Client: The target is a PqqD family protein from an Omnitrophica bacterium.

Target sequence: MMMKKTMVLHKNPEMVTRVLGDETLLLPIYKRADEIKCIYSLNKVASEVWKMINSKRILSEIKKLILKKFDTTKKEVDKEMQKFLKDLRRIKAIK

Starting minibinder: MTPEERERRIERAVEEWERLRREGVSPVSAFAANLESLSDDEAREVLRRIPGVSIFGRPDLPPR

Consultant: All structures and binding outcomes here are computational predictions, and none has been measured.

Client: The first trial is Phe56→Ala, in the binder's strand. Phe56 rests against target Cys38 and Tyr40 and forms backbone hydrogen bonds with Ile39 and Ser41. Would the swap help or hurt?

Consultant: Neither, really, by prediction, so the starting design remains the current lead. Ala56 keeps those contacts except the bond to target Ser41, suggesting the ring adds little in this pose.

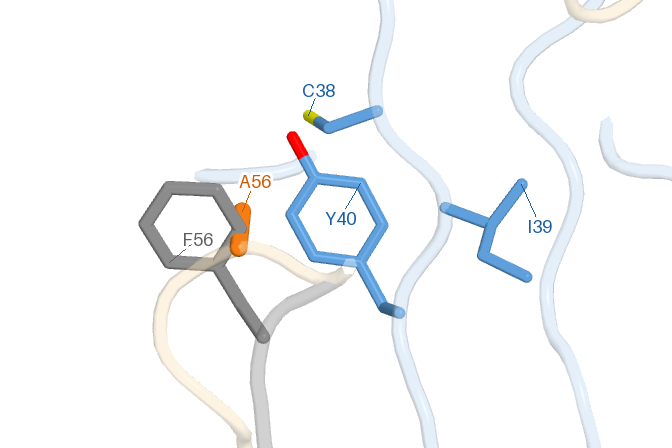
Phe56→Ala, with the old binder overlaid on the new pose, shows the old side chain in gray, the new in orange, and target Cys38, Ile39 and Tyr40 in blue. The close-ups each come from a single predicted structure, whose polar contacts are dashed; a bond that most other predictions lack is treated as absent in the text.

Client: Binder Val28, in helix 2, touches target Leu27, Ile36, Cys38 and Ile39. Loop residue Leu38 bonds through its backbone to target Arg18, which Ala43 in helix 3 grazes. Should Val28→Thr, Leu38→Glu and Ala43→Lys together bind worse?

Consultant: Yes, predicted binding is far worse, with no reliable pose. A polar threonine may suit that hydrophobic patch poorly, but the new charges could also be responsible.

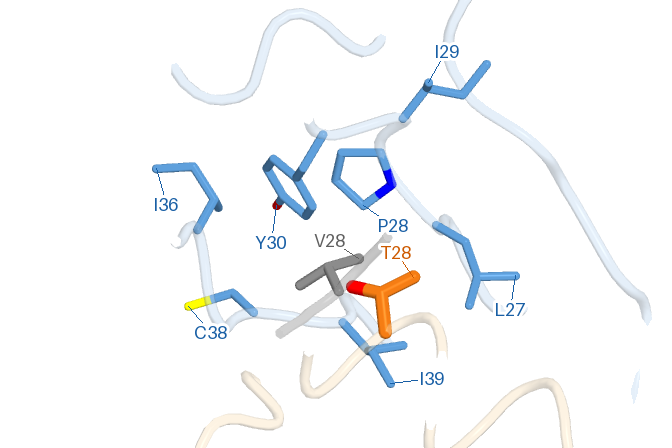
Val28→Thr is shown near target Leu27, Ile36, Cys38 and Ile39.

Client: Phe31, in binder helix 2, lies against target Leu27 and Ile39. What's the binding outcome of Phe31→Met?

Consultant: A large predicted improvement, making this the current lead. Met31 touches the same residues, while binder Trp17 gains target Cys38 and Ile39, and some other contacts drop away. A flexible side chain may let the helices settle better than a rigid ring does.

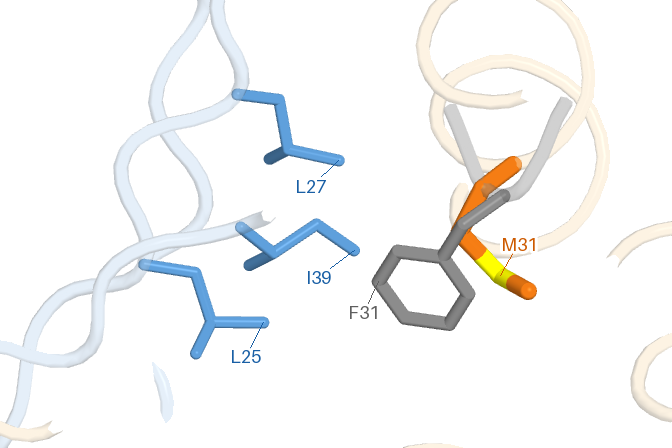
Phe31→Met is shown with target Leu25, Leu27 and Ile39.

Client: Binder Leu38 still bonds to target Arg18. Strand residue Ser54 pairs with target Ile39 and Ser41, and loop residue Leu61 touches target Val45, Phe70, Thr72 and Glu80. Is a variant with Leu38→Phe, Ser54→Glu and Leu61→Pro worth synthesizing for tighter binding?

Consultant: Yes, likely worth it; predicted binding improves, and all three swaps carry forward. The backbone bonds at 38 and 54 persist, Glu54 adds a salt bridge to target Arg90, and Pro61 keeps leucine's partners except Glu80. The charge pair or a stiffer loop could explain the gain, though neither is isolated.

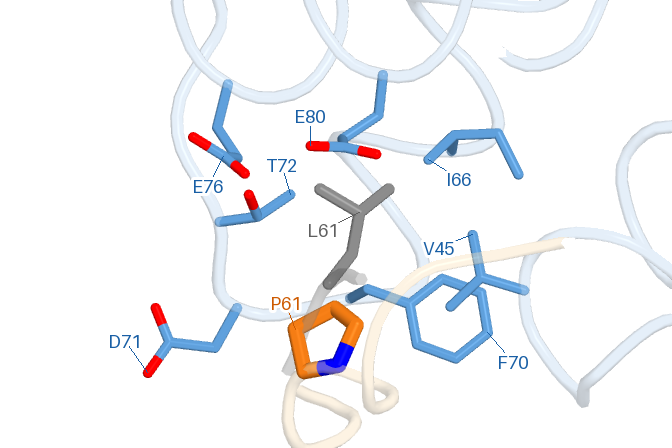
Leu61→Pro is shown near target Val45, Phe70, Thr72 and Glu80.

Client: Ala32, in binder helix 2, touches target Leu27. Ala32→Leu: keep or toss?

Consultant: Toss; modelled binding worsens. Leu32 additionally reaches target Val16, but binder Ser26 loses its hydrogen bond to target Ile36. The extra bulk may nudge the helix out of place.

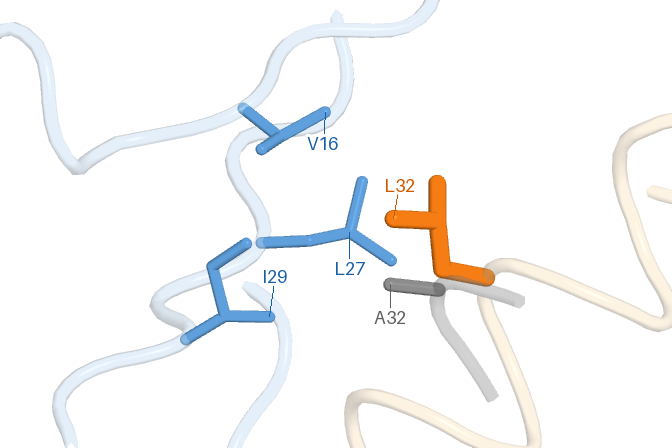
Ala32→Leu is shown with target Val16, Leu27 and Ile29.

Client: Asp40, in binder helix 3, forms a salt bridge with target Arg18 and touches Leu20. How does Asp40→Trp compare with the current lead in affinity?

Consultant: It falls far short in the predictions, and no convincing complex emerges. Tryptophan cannot supply the negative charge, and its large ring may also crowd the site.

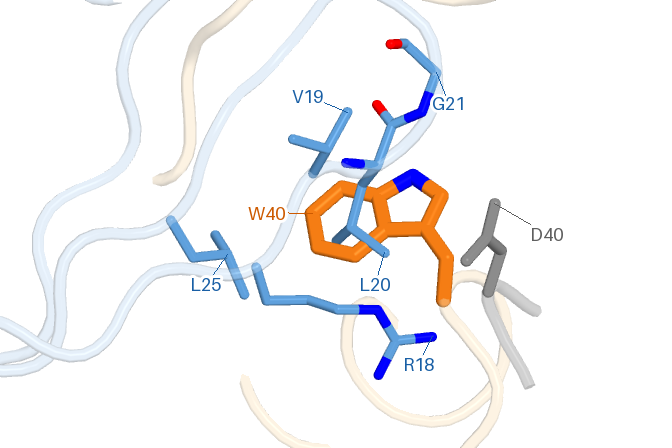
Asp40→Trp is overlaid on the earlier pose beside target Arg18 and Leu20.

Client: Binder loop residue Arg58 makes salt bridges with target Glu76 and Glu80 and a backbone bond to Asn43. Would Arg58→Gly help or hurt?

Consultant: Help, by prediction, and it joins the current lead. Gly58 gives up the salt bridges, but its backbone bonds to both target Asn43 and Glu80. Glycine allows turns that other residues resist, which may bring the loop into a better fit.

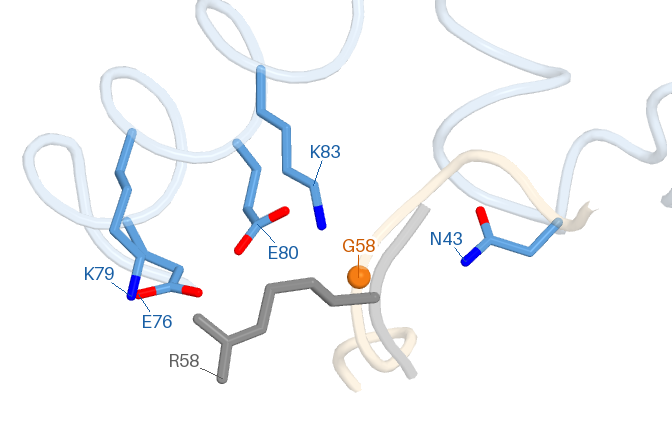
Arg58→Gly is shown near target Asn43, Glu76 and Glu80.

Client: Binder Met31 now touches only target Ile39. Should the reversal, Met31→Phe, bind worse than the current lead?

Consultant: Yes, it is expected to bind far worse. Phe31 adds target Leu27, but binder Trp17 loses target Cys38 and binder Val28 loses target Lys37. This supports the idea that the ring hinders its neighbours' packing.

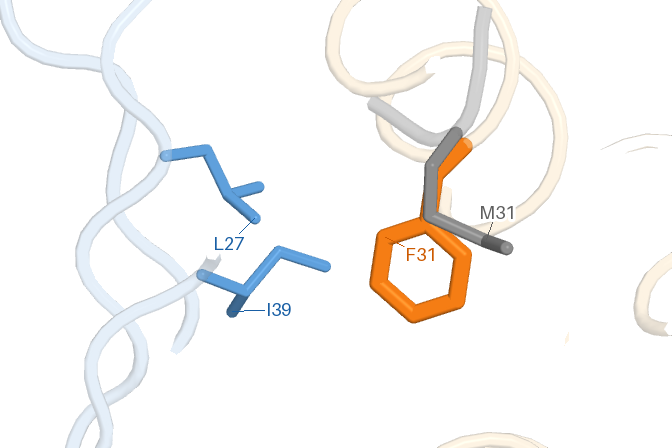
Met31→Phe is shown with target Leu27 and Ile39.

Client: Binder Val28 now nestles among target Leu27, Pro28, Ile29 and Lys37. Glu54 pairs with target Arg90, and Pro61 covers target Val45, Phe70 and Thr72. What's the outcome of Val28→Leu, Glu54→Ser and Pro61→Leu?

Consultant: A large reduction in computed binding. Leu28 retains only target Pro28 and Ile29, and Ser54 lacks the salt bridge, although Leu61 adds target Ile66. Poorer fit, lost charge or a looser loop could each contribute.

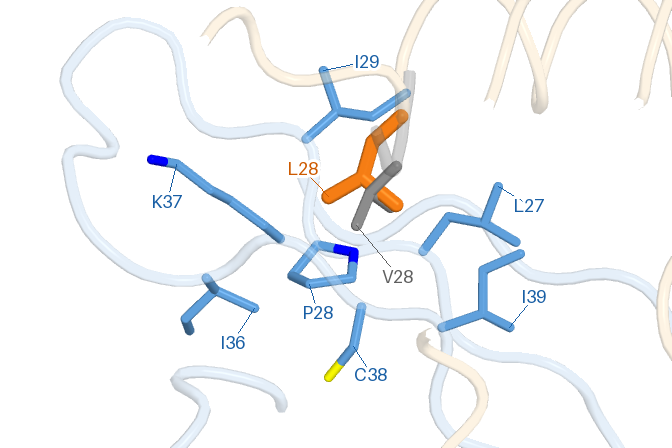
Val28→Leu is shown among target Leu27, Pro28, Ile29 and Lys37.

Client: Binder Phe56 now sits against target Tyr40, Leu42, Phe84, Asp87, Leu88 and Ile91. Is Phe56→Gly worth synthesizing?

Consultant: No, it is predicted to bind far worse. Gly56 keeps backbone bonds to target Ser41 and Asn43 but loses all that packing. Alanine's tolerance in the starting design probably reflects a pose where the ring does not yet fill this mostly hydrophobic pocket. Glycine may also loosen the strand.

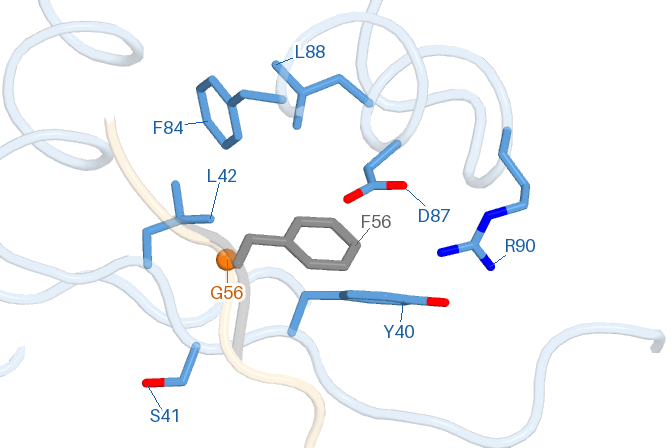
Phe56→Gly is shown with target Tyr40, Leu42, Phe84 and Leu88.

Client: Arg21, in binder helix 1, bonds to the backbone of target Lys37. Binder Asp40 pairs with target Arg18, and Pro63 in the tail skims target Lys44 and Lys69 through Asp71. Arg21→Gln, Asp40→Gly and Pro63→Asp: keep or toss?

Consultant: Toss; predicted binding worsens sharply, and the binder's placement is uncertain. Losing Asp40's charge would fit the tryptophan result, but the other swaps may matter too.

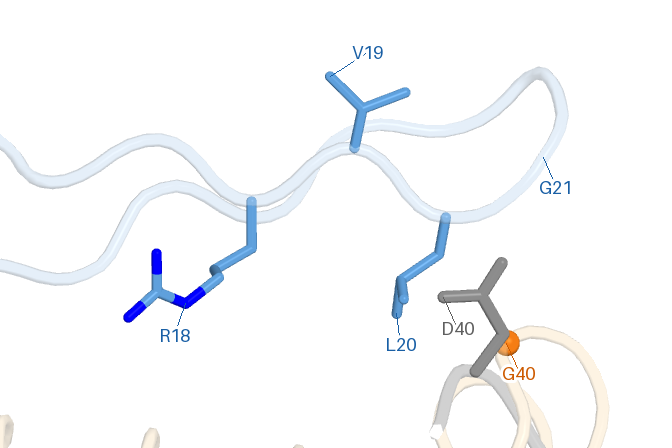
Asp40→Gly is shown beside target Arg18 and Leu20.

Client: Pro27, in binder helix 2, touches target Lys37, Phe56 fills its pocket, and tail residue Pro62 shares a backbone bond with target Asp71. How does a variant with Pro27→Gln, Phe56→His and Pro62→Thr compare with the current lead?

Consultant: Its expected affinity falls far short, with no trustworthy pose to inspect. Histidine may be too polar for the pocket, and replacing the prolines may cost useful rigidity.

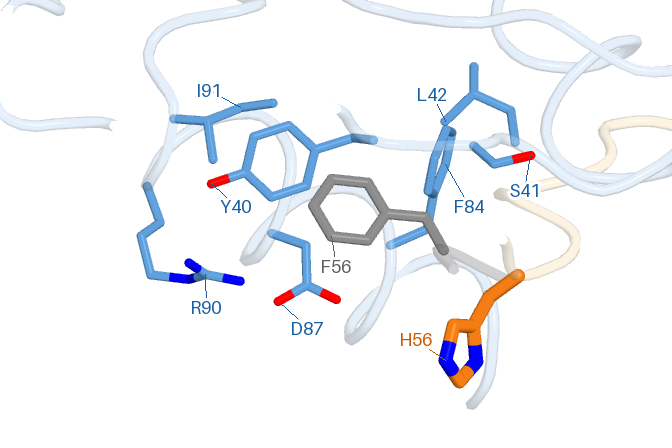
Phe56→His is overlaid on the earlier pose near target Tyr40, Leu42, Phe84 and Ile91.

Client: Would Val28→Ala alone help or hurt, given valine's contacts with target Leu27, Pro28, Ile29 and Lys37?

Consultant: Hurt, according to the predictions. Ala28 reaches only target Pro28, so a methyl group seems too small for this patch.

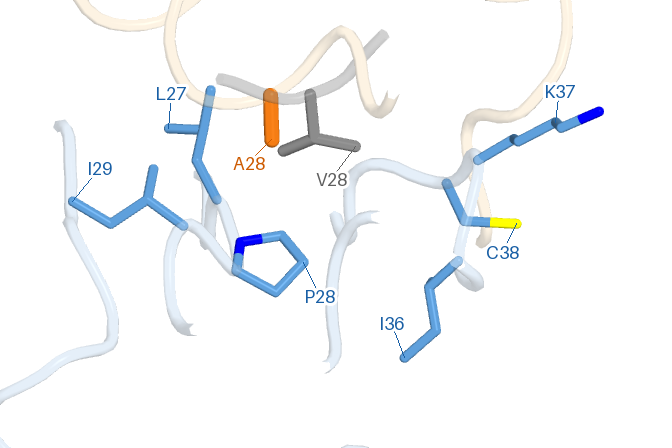
Val28→Ala is shown with target Leu27, Pro28, Ile29 and Lys37.

Client: Arg64, at the binder's end, bonds to the backbones of target Leu67, Lys69, Phe70 and Thr72 and forms a salt bridge with Asp71. Should Arg64→Glu bind worse?

Consultant: Yes, it is modelled as worse than the current lead. Glu64 finds no lasting contact. Its side chain cannot donate arginine's hydrogen bonds and is probably repelled by target Asp71.

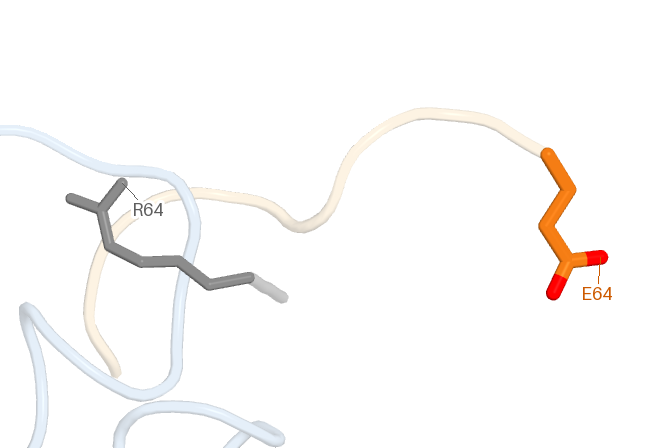
Arg64→Glu is shown with the old binder overlaid on the new pose and no target residue near enough to draw.

Client: Binder Arg21 bonds to target Lys37, strand residue Ile55 brushes target Ser41, and Phe56 occupies the pocket. What's the outcome of Arg21→Lys, Ile55→Thr and Phe56→Glu?

Consultant: A steep predicted reduction, without a dependable pose. Burying a negative charge among hydrophobic residues and beside target Asp87 is a plausible cause, though the swaps cannot be separated.

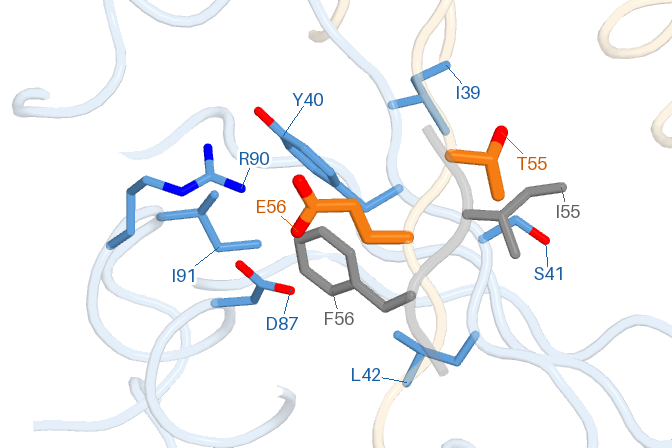
Phe56→Glu and Ile55→Thr are overlaid on the earlier pose near target Tyr40, Ser41, Leu42 and Asp87.

Client: Ser29, in binder helix 2, grazes target Ile29. Glu54 pairs with target Arg90, and Pro61 rests on target Val45, Phe70 and Thr72. Is a variant with Ser29→Gly, Glu54→Met and Pro61→Glu worth synthesizing?

Consultant: No, computed binding is far worse. Gly29 remains marginal, Met54 keeps its packing and backbone bonds but loses the salt bridge, and Glu61 has no stable partner. Binder Asp60 also loses contacts with target Asn43 and Lys44, suggesting the loop loosens, but no single swap can be blamed.

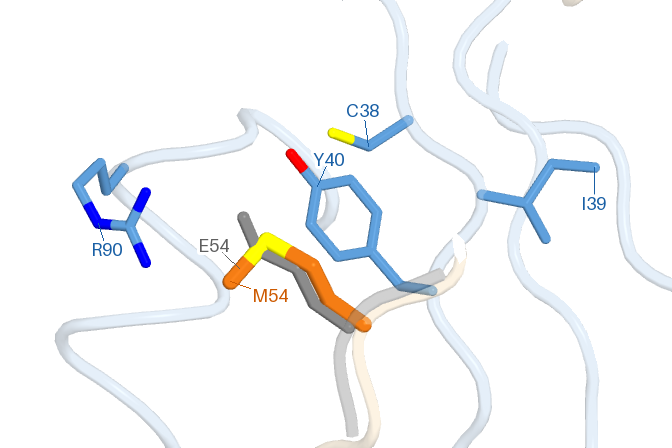
Glu54→Met is shown with target Cys38, Ile39, Tyr40 and Arg90.

Client: Binder loop residue Val25 hardly reaches target Lys37. Val25→Thr: keep or toss?

Consultant: Either; predicted binding is about the same, and the current lead keeps valine. Thr25 is just as peripheral, which probably explains the tolerance.

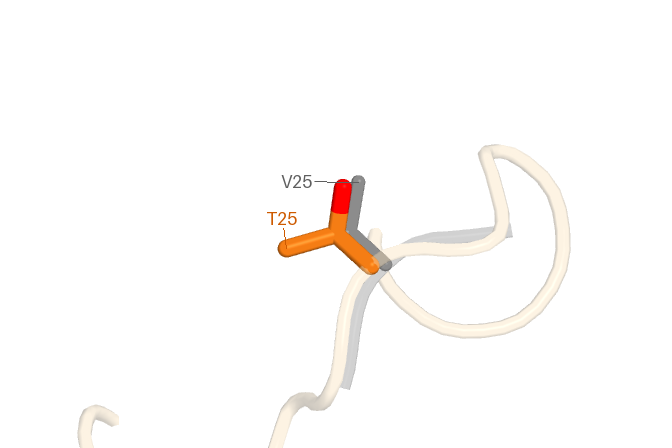
Val25→Thr is shown with no target residue near enough to draw.

Client: Which design is best overall?

Consultant: The one carrying Phe31→Met, Leu38→Phe, Ser54→Glu, Arg58→Gly and Leu61→Pro. It is predicted to bind far better than the start, with a confidently modelled interface.

Final sequence: MTPEERERRIERAVEEWERLRREGVSPVSAMAANLESFSDDEAREVLRRIPGVEIFGGPDPPPR

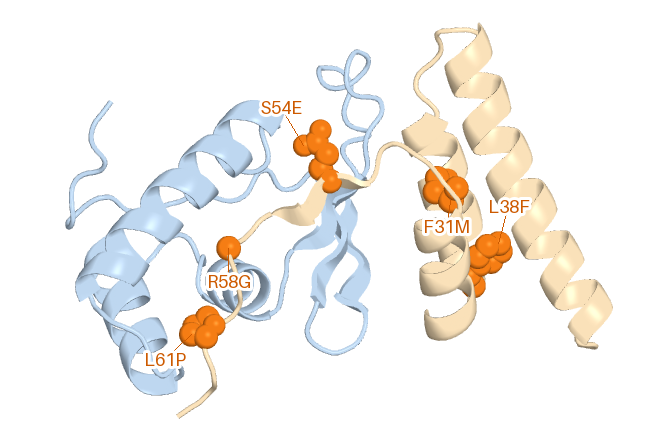
The whole final complex shows the target in pale blue and the binder in pale orange, with side chains changed from the start as orange spheres.

Client: What does this target want from a binder?

Consultant: The predictions favor a binder strand paired with the backbone of target Ile39, Ser41 and Asn43, placing the ring of Phe56 in the pocket around target Leu42, Phe84 and Leu88. In binder helix 2, they favor carefully sized hydrophobic residues near target Leu27 and Ile39: valine at 28, flexible methionine at 31 and small alanine at 32.

They also favor complementary charges, with binder Asp40 facing target Arg18 and binder Arg64 facing target Asp71, plus glycine at 58 in the loop. Binder Glu54 against target Arg90 and Pro61 against target Phe70 look useful, though their support comes only from combined swaps.

The predictions argue against extra bulk at binder positions 31 and 32, shrinking 28, emptying the pocket at 56, or replacing the charged residues at 40 and 64. They also caution against judging a swap by its own contacts: Leu32 gains a partner yet fares worse, while Gly58 gives up salt bridges and fares better.